Side-chain substitutions in a minibinder against CutA

The surface that the binder covers on CutA, a bacterial divalent-cation tolerance protein, has a helical part and a strand part. The target's helices present T19, I23 and L78 among charged residues such as R22 and E77. Its strands contribute Y45, W47, K50, E52 and D54, and its loops add A15, D16 and the stretch around S80.

Target sequence: MSQERTAVVVLTTVADEETGDRIARTLVEEHLAACVSRTKVRSTYRWRGKLEDDSEALLVIKSFEDLCPRLERRLAELSSYEVPEFIVLDARGVGASYLAWMSESCPPRA

Starting binder sequence: SRKEERRRRNEVLLERLREIREASRERDPELYRRVKKVYALLRVANVLGEIDAEMVRRALRKNEDAAEEFRRVLREMLRVNEEFDRQ

Predicted structure:
Amino acid sequence: MSQERTAVVVLTTVADEETGDRIARTLVEEHLAACVSRTKVRSTYRWRGKLEDDSEALLVIKSFEDLCPRLERRLAELSSYEVPEFIVLDARGVGASYLAWMSESCPPRA
Amino acid sequence: SRKEERRRRNEVLLERLREIREASRERDPELYRRVKKVYALLRVANVLGEIDAEMVRRALRKNEDAAEEFRRVLREMLRVNEEFDRQ
């Protein structure tokens, strides 16, 4: 039977760029992500009734749906946040060569 | 195991850092920002088994003008990791 994988982009935020660098390296080394792009962000949110404004790093994780349970577990282990962000976006389309490279980089079972 | 014991010893001190982070959130925003960054780095390093005395020493140097309660925990963590680095 055909084995079709759903490519996803996972968004998560971490405390700062240095922490983000370590997490990104770990996820790629452990074959949980093909690529992790990072950027500085400022986040406004409410926490325990108070409006907060934090500088953080956003991780844009390119991976597959089938890896998300393991990816989420690993991020929960690595995150310093009590409620780690984990938002999965389906990739509506991925260039064929890029998808092939992604699949080689993070096969279905690590 | 030796790695597991190191991790456990560091986890106790990381919990103290987490407590300082939360206690400072409203009262001392500058302390909150400093502890947040250090806690996140040292926590991920501890989970990965990568924490060492030099990492803690660098954190201390970058925060030599921070509140004493924060620096005290870092000095204790430094002593713990210096012990394990020697073994």

The 87-residue binder meets this surface mainly through its second helix, with further contacts from its first helix and loops. Nothing here was measured: all structures and effects come from computational prediction. Each step is compared with the parent sequence, the best design up to that point.

The first substitution, V47A, is expected to hurt. On the binder's second helix, valine 47 rests against the target's L78, whereas alanine only grazes L78 and E77. The binder's R43 also loses its hydrogen bond to the target's E77 backbone. Alanine is probably too short to cover the leucine.

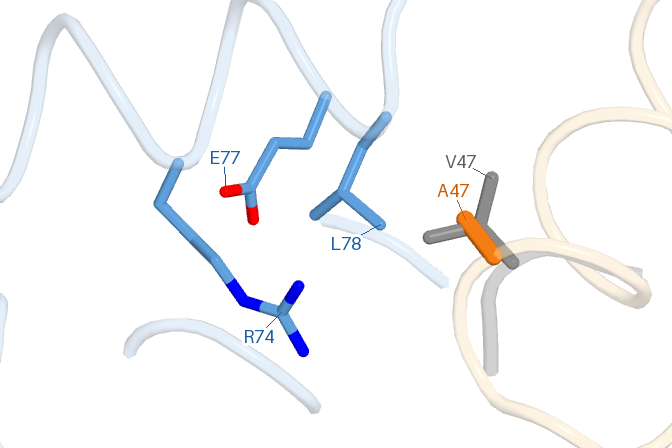
V47A near the target's R74, E77 and L78, with the old side chain gray, the new one orange and target residues blue. Each close-up shows one of several predicted models, with close polar atoms joined by dashes; the text goes by what most predictions agree on, which may be fewer bonds.

Together, E22V and E26Q are expected to make little difference, and the parent sequence stays. Position 22, in the first helix, gives up a marginal contact with the target's W47, while the loop glutamine lies against the target's K50 as glutamate did. The binder's R25 gains polar contacts with the target's Y45 and E52, but its R18 loses a salt bridge to the target's E82, so gains and losses may cancel.

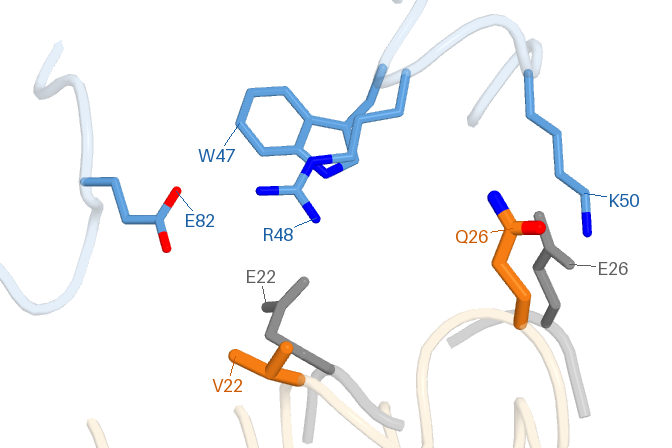
E22V and E26Q with the target's W47, R48, K50 and E82.

The pair V44K and L48R is expected to hurt badly. Both original residues lie on the second helix and touch the target's L78, with valine also meeting the target's R22. With long, positively charged side chains in their place, the binder has no reliably predicted placement.

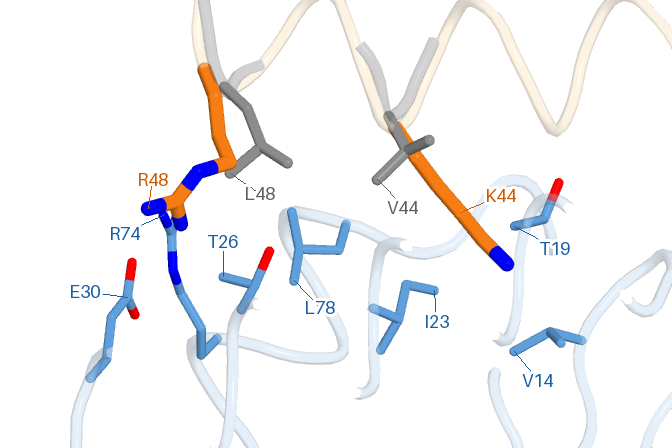
V44K and L48R laid onto the parent's pose, near the target's T19, I23, T26 and L78.

V44K alone is also expected to hurt severely, again leaving the binding mode uncertain. This substitution is therefore sufficient for a large loss, and the harm from L48R remains unknown. Lysine plausibly fits poorly because it brings a charge against the target's nonpolar L78 and close to the like-charged R22.

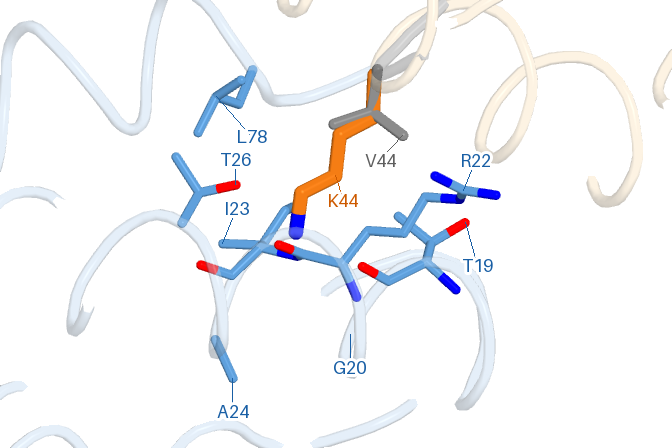
V44K laid onto the parent's pose, near the target's T19, R22, I23 and L78.

The next step, K36H, is expected to hurt. From the second helix, lysine forms a salt bridge with the target's D54 and a hydrogen bond to the backbone of S55. Histidine makes neither and settles against the target's A15 and Y81. Being shorter and mostly uncharged, it seems unable to replace the lysine's amino group.

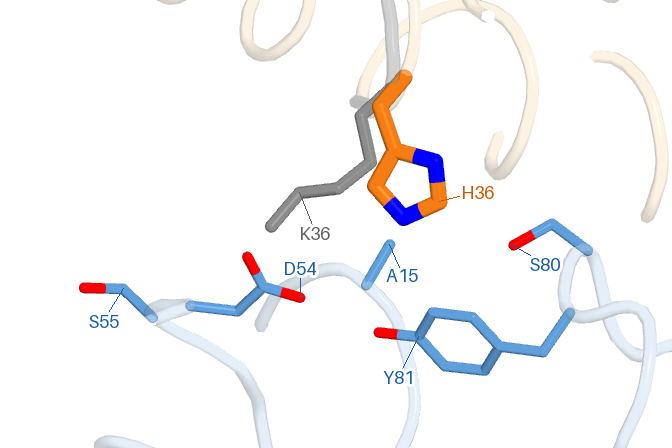
K36H with the target's A15, D54, S55, S80 and Y81.

L48Y is expected to hurt a great deal. The binder's leucine lies against the target's L78, but the tyrosine variant yields no trustworthy complex. A rigid ring with a polar tip may be hard to accommodate here.

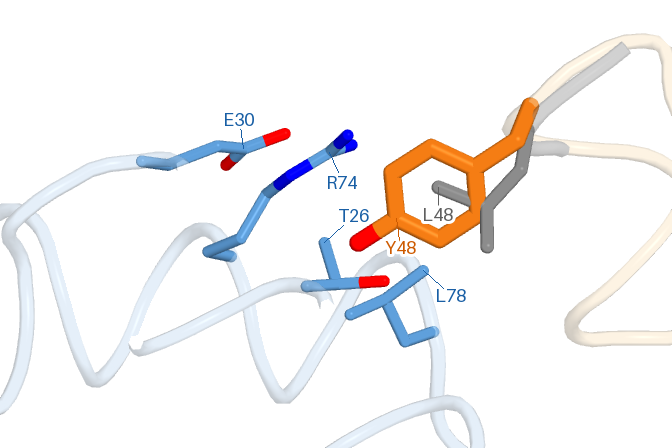
L48Y laid onto the parent's pose, near the target's T26, E30, R74 and L78.

A tyrosine at the preceding position, V47Y, is expected to hurt too, though less. Valine's contact with the target's L78 gives way to a pose too uncertain to interpret. Since alanine also falls short, this position appears to favor an intermediate size.

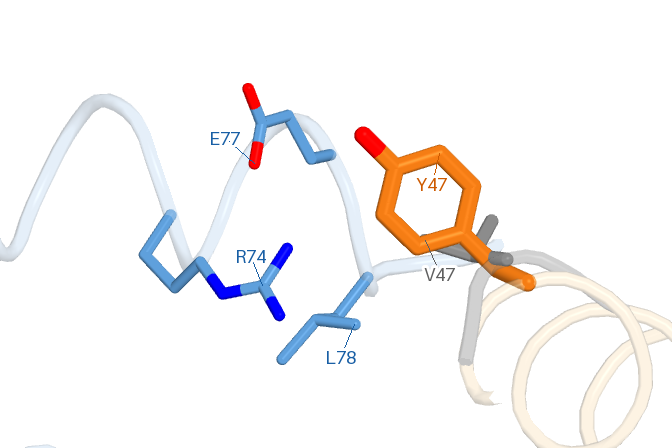
V47Y with the target's R74, E77 and L78.

A40V is expected to hurt heavily. Alanine on the second helix sits against the target's T19, and with valine no dependable arrangement emerges. Such an effect from so small an addition suggests that the helices approach too closely to admit a branched side chain.

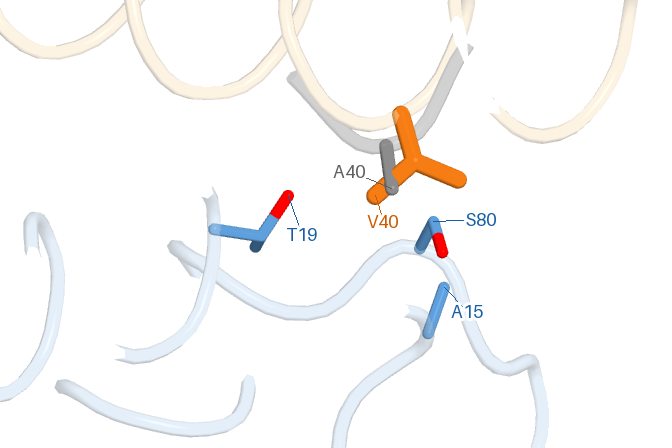
A40V with the target's A15, T19 and S80.

In combination, E26N and M55Q are expected to help, and both enter the parent sequence. Asparagine keeps the loop against the target's K50 and adds a hydrogen bond to E52, an acid that would tend to repel the old glutamate. The binder's R25 and Y32 gain hydrogen bonds to the target's Y45 and D54, respectively. In the third helix, methionine 55 only brushes the target's R22, and glutamine makes no lasting contact. The contacts point toward N26, but neither substitution is tested alone.

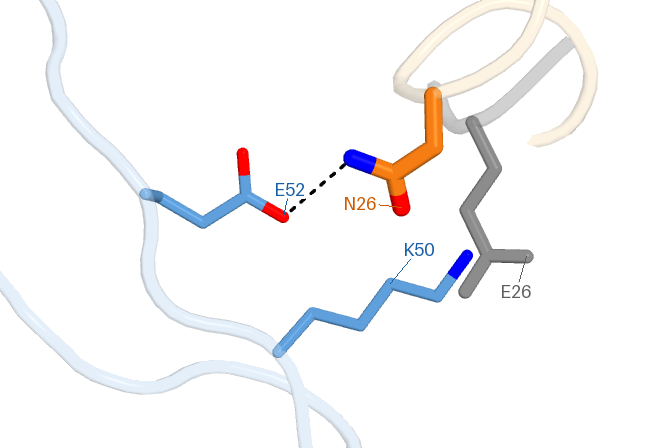
E26N with the target's K50 and E52.

Introducing K36E and L41M is expected to hurt. Glutamate 36 hydrogen-bonds to the target's S80, but loses the links to D54 and S55, consistent with repulsion between acids. Further along the helix, methionine keeps leucine's contact with the target's E18 but not with T19. The new hydrogen bonds from the binder's R25 and Y32 also vanish. Either substitution could contribute.

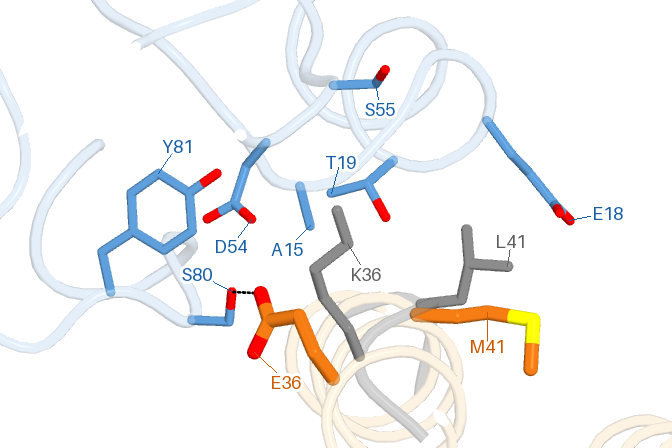
K36E and L41M with the target's A15, E18, T19, D54, S55 and S80.

E50Y, in the loop after the second helix, is expected to hurt. Glutamate forms a salt bridge with the target's R22, whereas tyrosine merely leans on it, and the binder's V44 loses contact with the target's L78. An aromatic ring is apparently a poor exchange for the complementary charge.

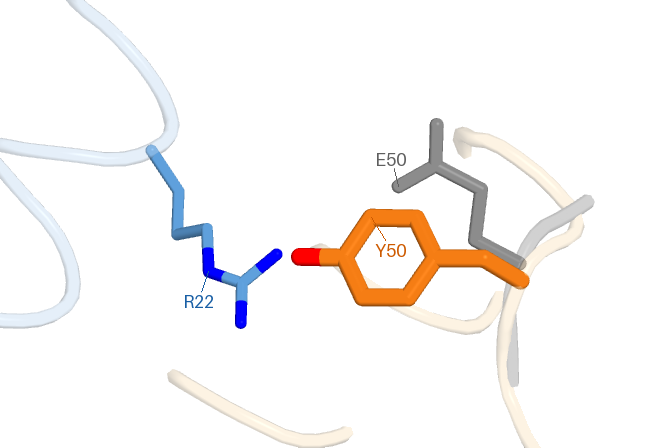
E50Y with the target's R22.

Reverting the loop with N26E while adding V47R is expected to hurt greatly. The restored glutamate holds neither K50 nor E52 of the target, and the binder's R25 loses its bond to the target's Y45. Arginine 47 scarcely reaches the target's E77 and L78, against which valine now rests. Separate parts of the interface weaken at once, so the loss cannot be assigned to one substitution.

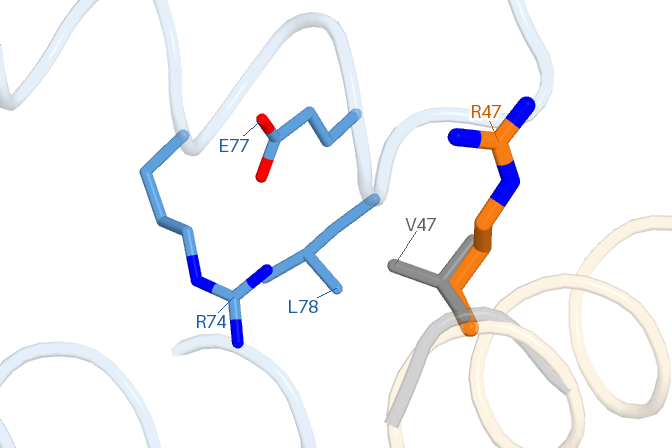
V47R with the target's R74, E77 and L78.

E22H with K36L is expected to hurt considerably, and no clear binding mode is predicted. In the parent sequence, glutamate 22 hydrogen-bonds to the target's W47, though it lies near the like-charged E82. Leucine 36 cannot supply lysine's bonds to the target's D54 and S55. That fits the other results at position 36, although histidine 22 may share responsibility.

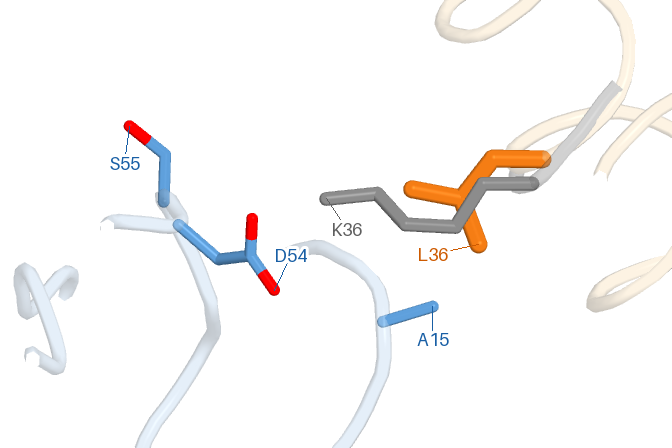
K36L with the target's A15, D54 and S55.

R25H and A40L together are expected to hurt sharply. The binder's loop arginine hydrogen-bonds to the target's Y45 and lies along W47 and E52, while alanine 40 meets the target's T19. The variant cannot be placed with confidence. Crowding by leucine would agree with the A40V result, but the separate cost of changing R25 is unresolved.

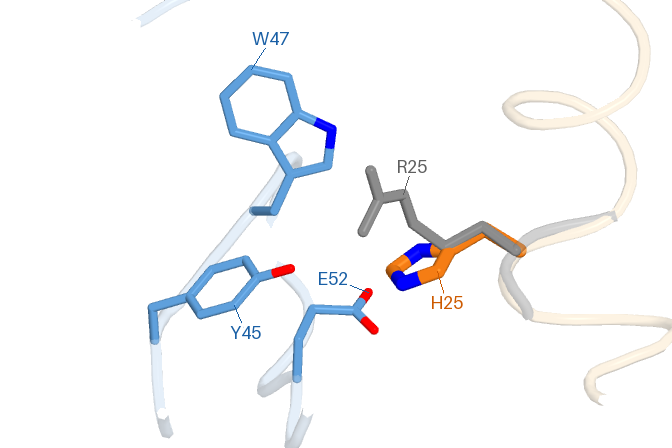
R25H laid onto the parent's pose, near the target's Y45, W47 and E52.

On the second helix, R43M is expected to hurt. Arginine hydrogen-bonds to the target's backbone at E77 and S79, where a helix runs into a loop. Methionine stays in touch with the target's S79 and S80 but has no side-chain hydrogen-bond donor, which probably accounts for the loss.

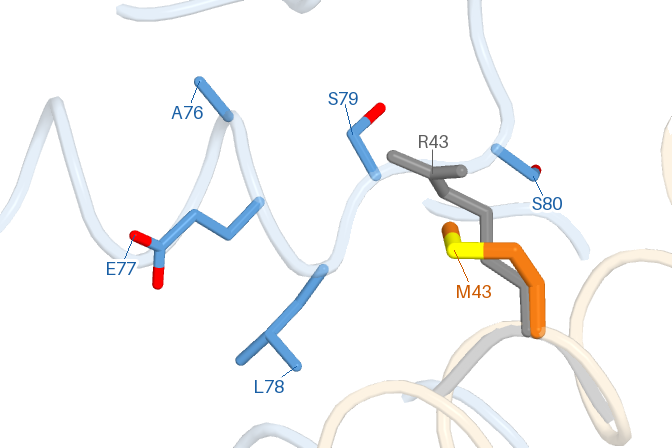
R43M beside the target's A76 to S80.

The substitution A45E is expected to help and is carried forward. Alanine at this second-helix position has no consistent contact, whereas glutamate lies along the target's R22 and forms a salt bridge with it. The binder's L48 loses contact with that arginine, and its L41 trades packing for a backbone hydrogen bond to the target's T19. The gain most likely comes from giving R22 an acidic partner alongside the binder's E50.

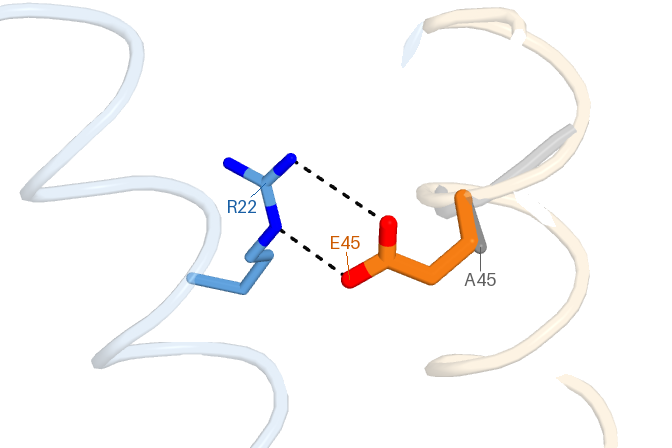
A45E with the target's R22.

R43H is expected to help, and it joins the parent sequence. Histidine preserves the hydrogen bonds to the target's E77 and S79 backbone and shifts its packing from S80 to L78, while the binder's K36 gains contact with the target's A15. Read beside the methionine result, this suggests that hydrogen bonding matters more here than a full positive charge, and that a compact ring fits better.

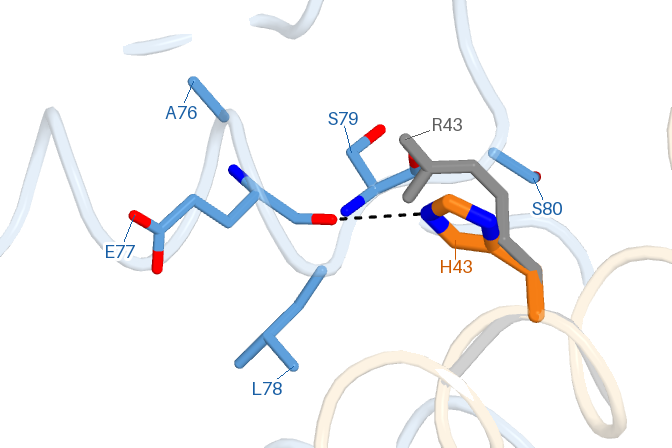
R43H beside the target's A76 to S80.

Combining R21V and K37R is expected to hurt, so neither is kept. Arginine 21, on the first helix, hydrogen-bonds to the target's S80 backbone and pairs with E82, and valine loses both interactions. The binder's R18 also lets go of the target's E82. Arginine 37 touches the target's D16 just as lysine does, making R21V the likelier cause, though it is not isolated.

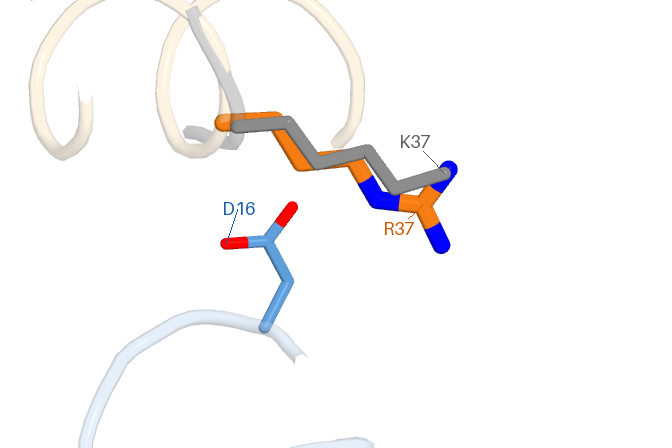
K37R with the target's D16.

The best design overall carries E26N, R43H, A45E and M55Q. It is predicted to be far better than the starting binder, with a confidently modelled interface.

Final binder sequence: SRKEERRRRNEVLLERLREIREASRNRDPELYRRVKKVYALLHVENVLGEIDAEQVRRALRKNEDAAEEFRRVLREMLRVNEEFDRQ

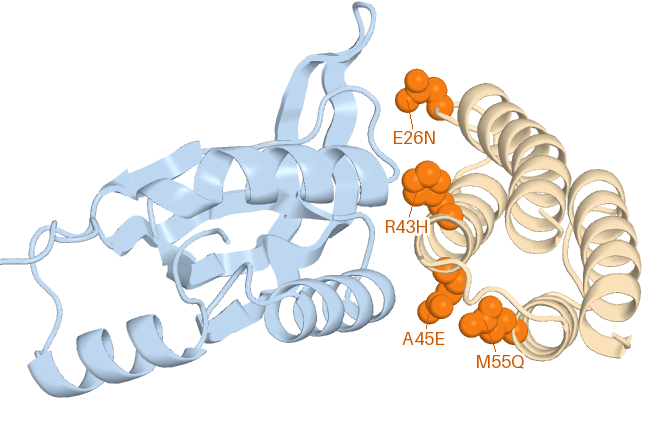
The final complex, with the target pale blue, the binder pale orange and side chains that differ from the start as orange spheres.

For this target, the predictions favor a closely fitted binder helix with a small alanine at position 40 against the target's T19, and moderately sized aliphatic residues, V44, V47 and L48, around the target's L78. Beside these, they favor a hydrogen-bonding side chain at 43, histidine being the best tried, for the target's E77 and S79 backbone. The target's R22 is best met by acids at binder positions 45 and 50, and its D54 by lysine at 36. With less certainty, because these positions change only in pairs, they favor arginine at 21 for the target's S80 and E82, arginine at 25 for its Y45 and W47, and asparagine at 26 for its E52. The changes to avoid are added bulk at 40, lysine at 44, tyrosine at 47 or 48, shortening 47 to alanine, and trading the polar interactions at 36, 43 or 50 for packing alone.